Residue Swaps in a Nanobody Against a Bacillaceae Ig Domain-Containing Protein

The target is an Ig domain-containing protein from Bacillaceae, and the binder is a nanobody.

Target sequence: MVYQAHIENIGWQSVKLNGQIAGTTCQGLRLEALTVRLENTIAQLKIEAHVQDYGWTAVRNNGEVVGTIGLNKRVEAIRLWSDKHKIMYRTHLQEIGWSNWKTNGEVSGTVGQNRAIEAIEIKLS

Starting nanobody, numbered sequentially from its first residue: QVQLVESGGGSVQAGGSLRLSCAASGYTSSNIDWAWFRQAPGKGDERVAVIYADDGRTNYADSVKGRFTISQDNAKNTVYLQMNSLKPEDTALYYCASEDASSYVLSKVNWGQGTQVTVSS

Every structure and every binding effect described here was computed from structure-based predictions; none was measured.

Trial 1 made one swap, Y52W, in the binder's CDR2. In the Y52W variant, the bond with the target was predicted to be stronger than in the working design, which at this point was the starting nanobody. Tyr52 had hydrogen-bonded to the target's Asp83 and packed against Asp83 and Lys84. Trp52 gave up that hydrogen bond but spread over the target's Ile42, Ala43, Asp83 and Lys84. The larger aromatic surface probably more than repaid the lost polar contact. Y52W was carried forward.

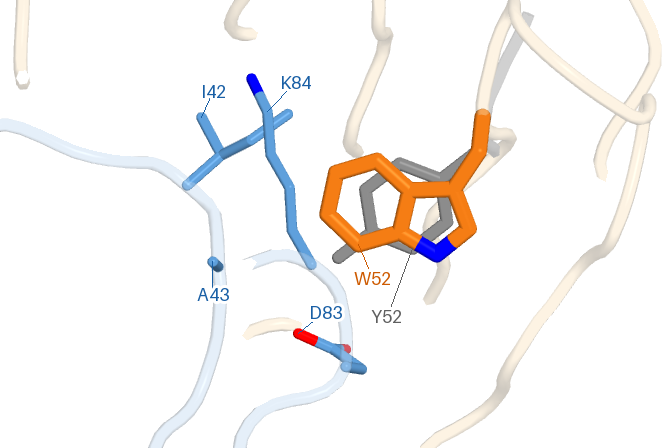
Close-up of Y52W, with the old side chain in gray, the new one in orange and the target's Ile42, Ala43, Asp83 and Lys84 in blue. The close-ups each come from a single predicted structure, whose polar contacts are dashed; the text follows the consensus of the predictions, so the two can differ.

Trial 2 paired W52Y, which put the original CDR2 tyrosine back, with L106N in CDR3. With W52Y and L106N, the predicted affinity of the binder for the target stayed about where it was. Tyr52 recovered its hydrogen bond to the target's Asp83 and lost the packing on Ile42 and Ala43. Position 106 had no steady target contact before or after. Elsewhere, the binder's Asp54 formed a salt bridge with the target's Lys84, which may have helped offset the smaller aromatic surface. The working design stayed as it was, with Trp52.

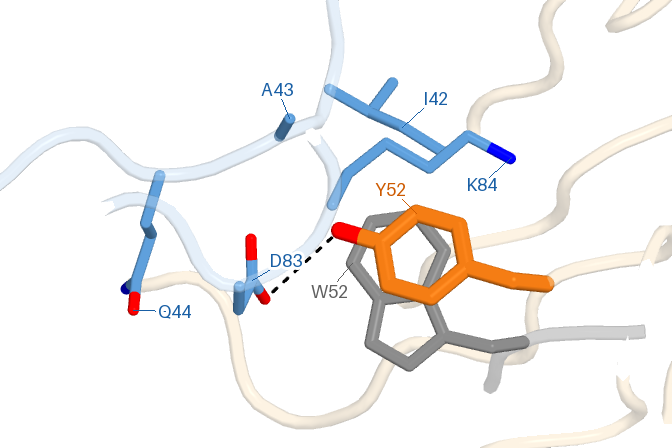
Close-up of W52Y, with the target's Ile42, Ala43, Gln44, Asp83 and Lys84.

Trial 3 made two swaps in CDR3, A97W and L106F. The model said that A97W and L106F together weakened the interface with the target, and by a large margin. Ala97 had only grazed the target's Ile42, and Leu106 had held no steady contact. With both replaced, the model no longer placed the binder on the target with any confidence. A bulky tryptophan may not fit where a small alanine sat, but the trial does not separate the two swaps. Neither was kept.

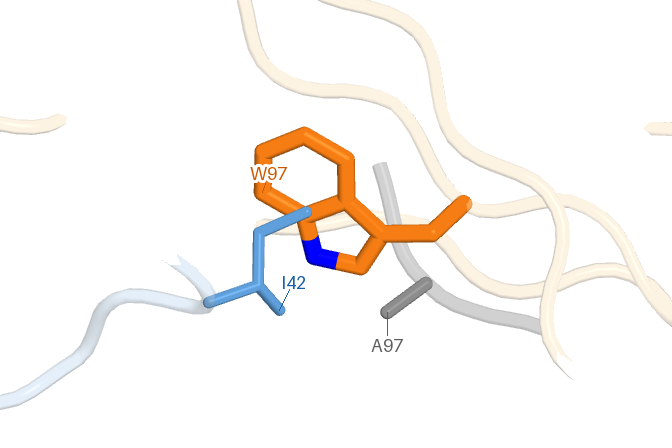
Close-up of A97W, with the target's Ile42.

Trial 4 made a single swap in CDR1, D33Y. In the D33Y variant, the bond with the target was predicted to be far weaker than in the working design. Asp33 had formed a salt bridge with the target's Lys84. Tyrosine has no negative charge to offer that lysine, which is the likely reason for the loss, and the model found no trustworthy placement for the variant. Asp33 stayed.

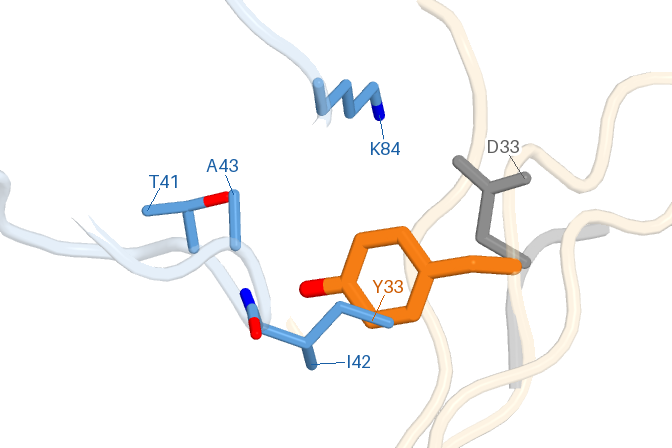
Close-up of D33Y, laid onto the earlier design's pose, with the target's Thr41, Ile42, Ala43 and Lys84.

Trial 5 changed two neighbors in CDR3, L106M and S107R. With L106M and S107R, the predicted affinity of the binder for the target stayed roughly where it was. Met106, like Leu106, made no steady contact. Ser107 had only brushed the target's Asn40, whereas Arg107 hydrogen-bonded to the target's His85. The binder's Asp54 also gained a salt bridge with Lys84, while its Glu99 lost its packing on Ile42. These gains and losses may have roughly canceled. The working design did not change.

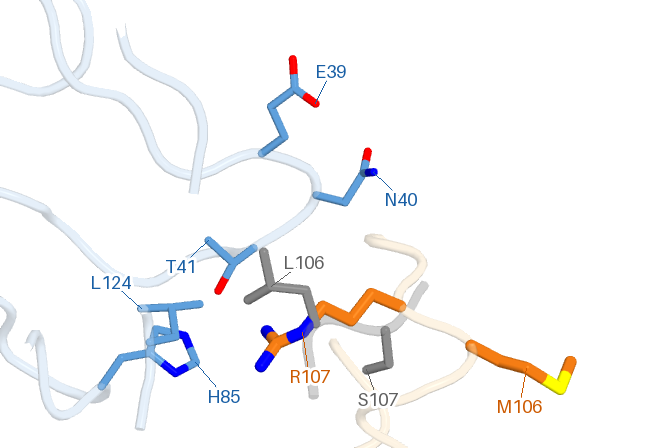
Close-up of S107R and L106M, with the target's Glu39, Asn40, Thr41, His85 and Leu124.

Trial 6 made two more swaps in CDR3, A101S and Y104I. The model said that A101S and Y104I together strengthened the interface with the target. The contacts do not show why. Residue 101 touched the target's Lys84 only lightly, both as alanine and as serine, and Ile104 lost the faint contact that Tyr104 had made with His85. Credit cannot be divided between the two swaps. Both were carried forward.

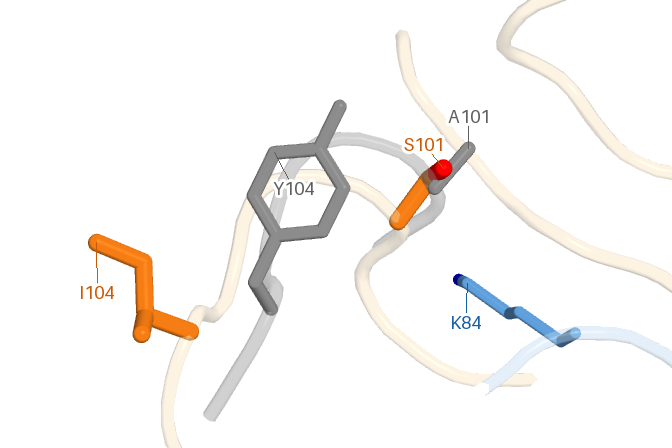
Close-up of Y104I and A101S, with the target's Lys84.

Trial 7 combined A97S and E99W, both in CDR3. In the A97S and E99W variant, the bond with the target was predicted to be far weaker than in the working design. Ala97 had lightly touched the target's Ile42. Glu99 had done much more: it hydrogen-bonded to Thr41 and to the backbone of Ile42, packed on both residues, and formed a salt bridge with Lys84. The model could not settle the changed binder on the target. Tryptophan is much larger than glutamate and may not have fitted, though the A97S swap clouds the reading. Neither swap was kept.

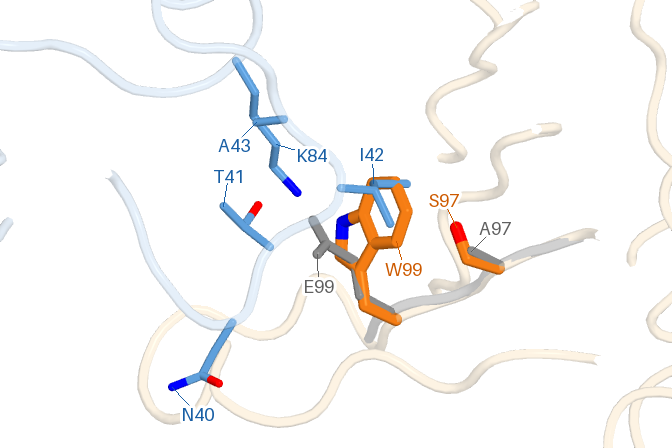
Close-up of E99W and A97S, laid onto the earlier design's pose, with the target's Asn40, Thr41, Ile42, Ala43 and Lys84.

Trial 8 put valine at two positions, D33V in CDR1 and A97V in CDR3. With D33V and A97V, the predicted affinity of the binder for the target fell sharply. The starting contacts were Asp33's salt bridge with the target's Lys84 and Ala97's light touch on Ile42. No reliable placement came out of the model for the double variant. Valine carries no charge to pair with the lysine, which probably accounts for part of the loss; the share due to A97V is unknown. The working design was unchanged.

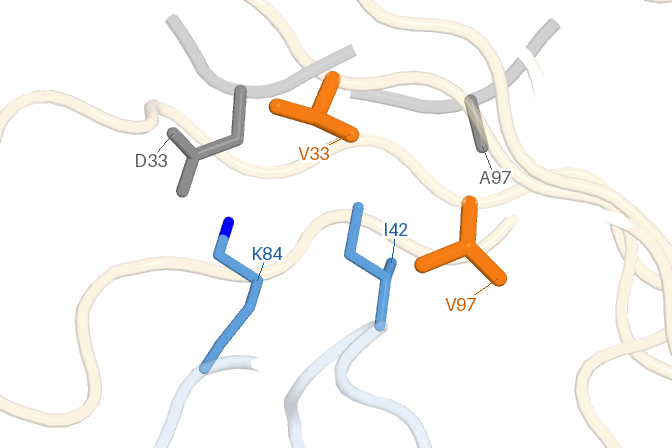
Close-up of D33V and A97V, with the target's Ile42 and Lys84.

Trial 9 made two swaps in CDR3, E99Q and S107L. The model said that E99Q and S107L together strengthened the interface with the target. Gln99 kept the hydrogen bonds to the target's Thr41 and to the backbone of Ile42, and still packed on Ile42, but the salt bridge with Lys84 was gone. Ser107 had barely met Asn40, while Leu107 packed on Asn40 and His85. The added nonpolar surface of leucine may have outweighed the lost charge pair, although the swaps were not tested apart. Both were carried forward.

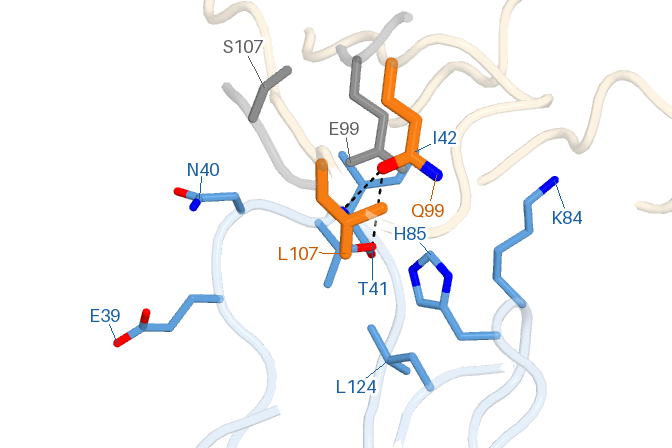
Close-up of E99Q and S107L, with the target's Glu39, Asn40, Thr41, Ile42, Lys84, His85 and Leu124.

Trial 10 made Q99S and I104Y, again in CDR3. In the Q99S and I104Y variant, the bond with the target was predicted to be weaker than in the working design. Ser99 lost both of Gln99's hydrogen bonds and kept only a slight touch on the target's Ile42. Ile104 had been packing on Ser125, and Tyr104 made no steady contact. Serine is probably too short to do glutamine's work, but the loss at 104 may have contributed too. Gln99 and Ile104 stayed.

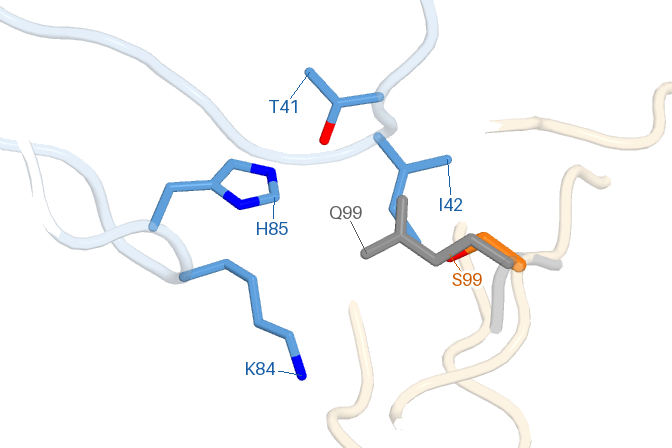
Close-up of Q99S, with the target's Thr41, Ile42, Lys84 and His85.

Trial 11 joined W52L in CDR2 with V109I in CDR3. With W52L and V109I, the predicted affinity of the binder for the target fell by a large amount. Trp52 had covered the target's Ile42, Ala43, Asp83 and Lys84; Leu52 packed on Lys84 alone. Ile109 kept valine's packing on Asn40, Thr41 and Ile42. Around them, the binder's Phe37 and Gln99 both lost their packing on Ile42, and Gln99 exchanged its hydrogen bond to Thr41 for one to the backbone of Asn40. Leucine's smaller, nonaromatic side chain probably cost contact area. The working design stayed as it was.

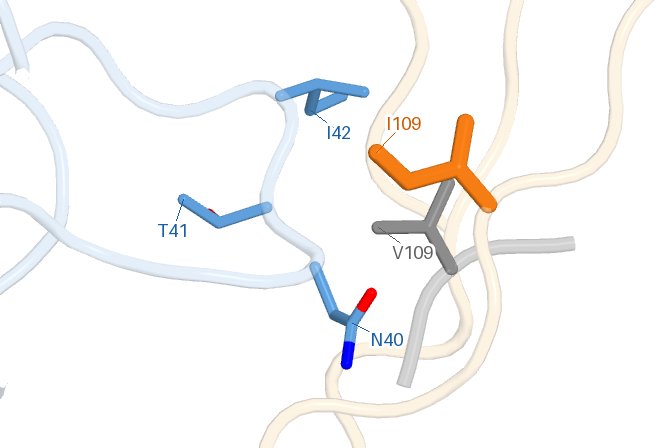
Close-up of V109I, with the target's Asn40, Thr41 and Ile42.

Trial 12 kept the same CDR3 swap, V109I, but paired it with W52Y. The model said that W52Y and V109I together weakened the interface with the target. Tyr52 hydrogen-bonded to the target's Asp83 and packed on Asp83 and Lys84, without reaching Ile42 or Ala43. Ile109 again matched valine's contacts. Gln99 lost its packing on Ile42, and Leu107 its packing on Asn40. The smaller aromatic ring may explain some of the drop, but V109I cannot be ruled out. Neither swap was kept.

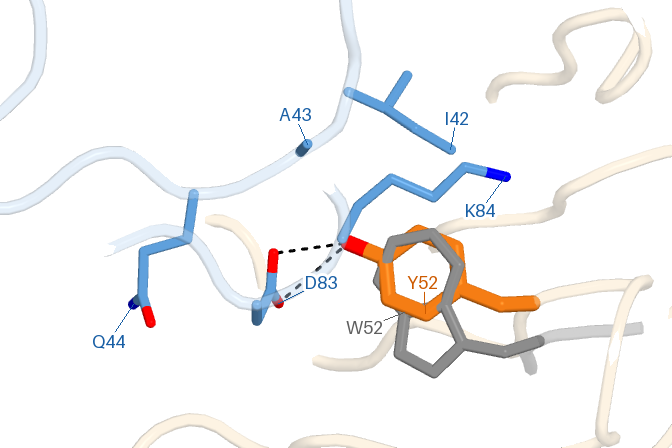
Close-up of W52Y, with the target's Ile42, Ala43, Gln44, Asp83 and Lys84.

Trial 13 made D33S in CDR1 and V109L in CDR3. In the D33S and V109L variant, the bond with the target was predicted to be far weaker than in the working design. Asp33 had held its salt bridge with the target's Lys84, and Val109 had packed on Asn40, Thr41 and Ile42. The model gave no dependable placement for the pair. Serine is polar but uncharged, so it could not replace the salt bridge; what V109L added is unclear. Both original residues stayed.

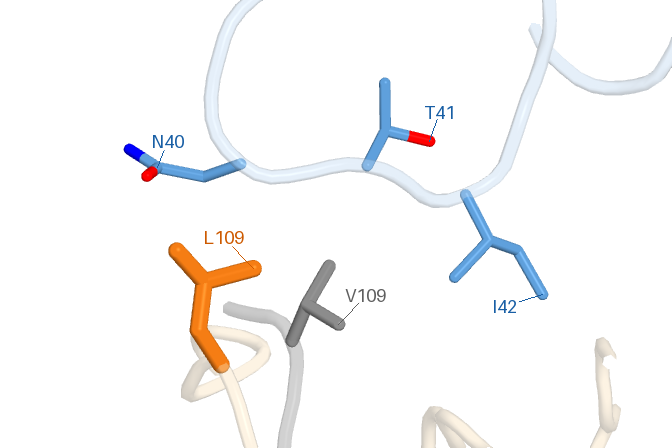
Close-up of V109L, laid onto the earlier design's pose, with the target's Asn40, Thr41 and Ile42.

Trial 14 made one swap in CDR3, L107Q. With L107Q, the predicted affinity of the binder for the target fell. Leu107 had packed on the target's Asn40 and His85, while Gln107 only skimmed Asn40. Because nothing else was changed, the loss belongs to this swap, and glutamine's more polar side chain is probably less suited to that packing. Leu107 stayed.

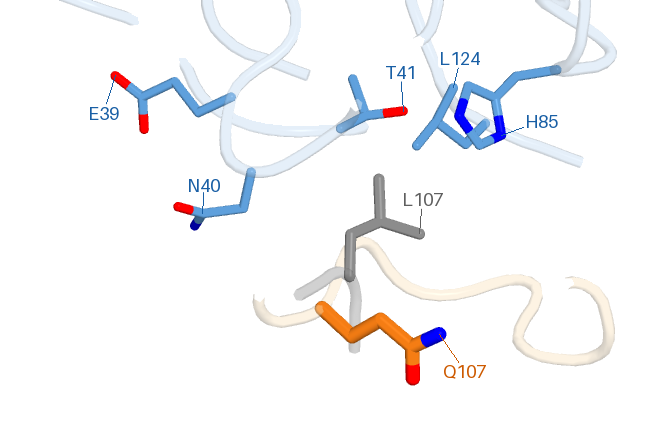
Close-up of L107Q, with the target's Glu39, Asn40, Thr41, His85 and Leu124.

Trial 15 combined W52E in CDR2 with Q99F in CDR3. The model said that W52E and Q99F together weakened the interface with the target severely. The swaps removed Trp52's broad packing and Gln99's hydrogen bonds to the target's Thr41 and the backbone of Ile42, and the model had no firm placement to offer in return. A negative charge at 52 may have been repelled by the target's Asp83, though the two swaps cannot be told apart. Neither was kept.

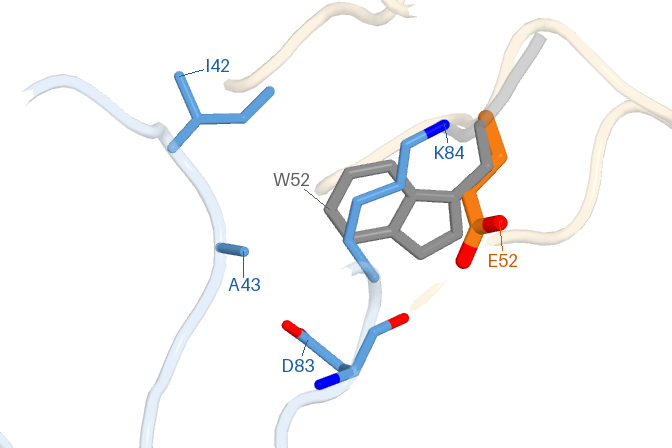
Close-up of W52E, laid onto the earlier design's pose, with the target's Ile42, Ala43, Asp83 and Lys84.

Trial 16 made W52Y in CDR2 and L107R in CDR3. In the W52Y and L107R variant, the bond with the target was predicted to be weaker than in the working design. Tyr52 regained the hydrogen bond to the target's Asp83, and the binder's Asn59 added another. But packing on Ile42 and Ala43 was lost, and Arg107 barely reached Asn40, where Leu107 had packed on Asn40 and His85. The lost packing probably mattered more than the new polar contacts. The working design was unchanged.

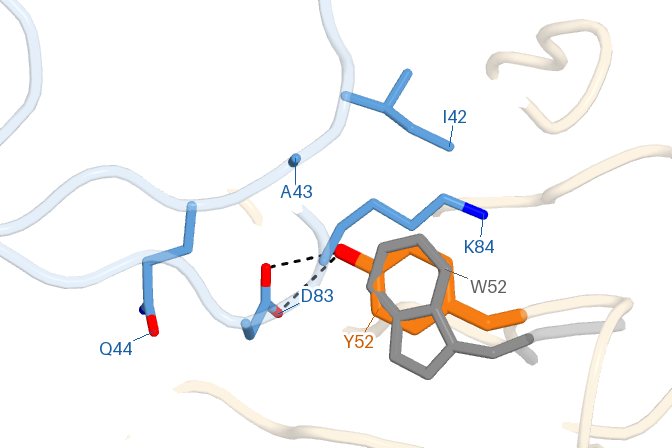
Close-up of W52Y, with the target's Ile42, Ala43, Gln44, Asp83 and Lys84.

Trial 17 made two swaps in CDR1, D33H and A35V. With D33H and A35V, the predicted affinity of the binder for the target fell steeply. Asp33 had paired with the target's Lys84, and Ala35 had packed on Ile42. The model could not place the variant with confidence. Histidine cannot supply aspartate's negative charge, a likely cause, but the effect of A35V was not isolated. Neither swap was kept.

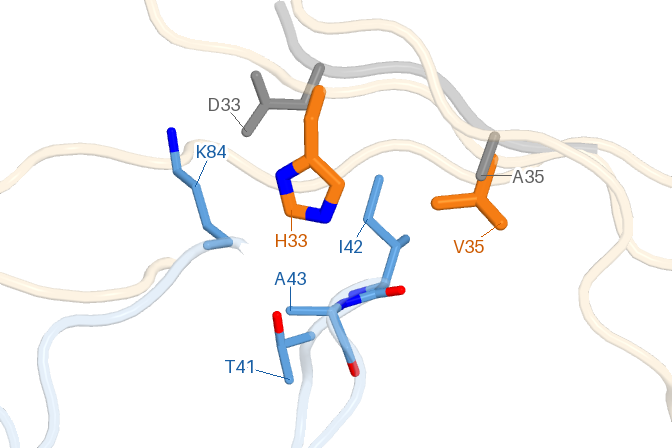
Close-up of D33H and A35V, laid onto the earlier design's pose, with the target's Thr41, Ile42, Ala43 and Lys84.

The best design overall was therefore the one that emerged from trial 9. It carried Y52W, E99Q, A101S, Y104I and S107L, and was predicted to bind far better than the starting nanobody, with moderate confidence in its modelled interface.

Final nanobody: QVQLVESGGGSVQAGGSLRLSCAASGYTSSNIDWAWFRQAPGKGDERVAVIWADDGRTNYADSVKGRFTISQDNAKNTVYLQMNSLKPEDTALYYCASQDSSSIVLLKVNWGQGTQVTVSS

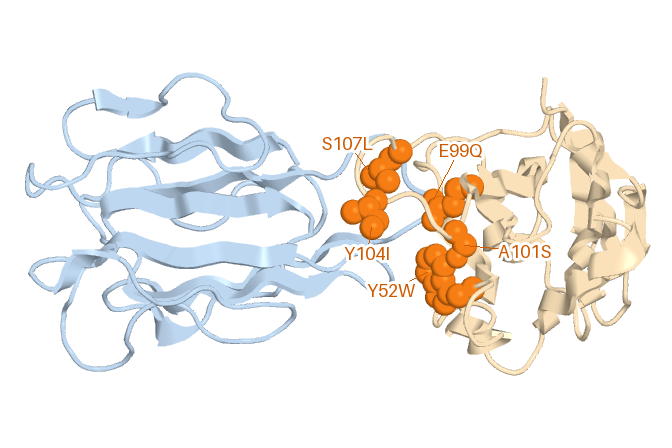
The whole final complex, with the target in pale blue, the binder in pale orange and the side chains that differ from the start as orange spheres.

What does this target want from a binder? The predictions favor a negative charge at 33, facing the target's Lys84. Tyrosine alone there was far worse, and valine, serine and histidine fared as badly in company with other swaps. At 52 they favor a broad aromatic side chain over Ile42, Ala43, Asp83 and Lys84. Tryptophan beat tyrosine when tested alone, though tyrosine with L106N came out about level; leucine and glutamate, each tested with a partner, were far worse.

At 99, a mid-sized side chain able to hydrogen-bond to Thr41 and the backbone of Ile42 looks best. Glutamine arrived together with Leu107, so its own advantage over glutamate is unproven, but serine, phenylalanine and tryptophan all appeared in losing pairs. At 107, leucine's packing on Asn40 and His85 is favored over glutamine, and arginine gave no gain in either of its pairs.

Valine at 109 packs on Asn40, Thr41 and Ile42, and neither isoleucine nor leucine came with an improvement. Alanine at 35 packs on Ile42, and alanine at 97 sits close to it; replacements at both accompanied large losses, always beside another swap, so keeping them small is the cautious choice. Ser101 and Ile104 helped as a pair, for reasons the contacts leave open. Arg47 and Arg57 were never varied, but their modelled contacts with Asp83, and Arg47's with Gln44 and Ile42, are a reason to keep them.

The things to avoid, then, are losing the charge at 33, shrinking the aromatic surface at 52, putting a bulky ring at 99, and giving up the nonpolar packing at 107.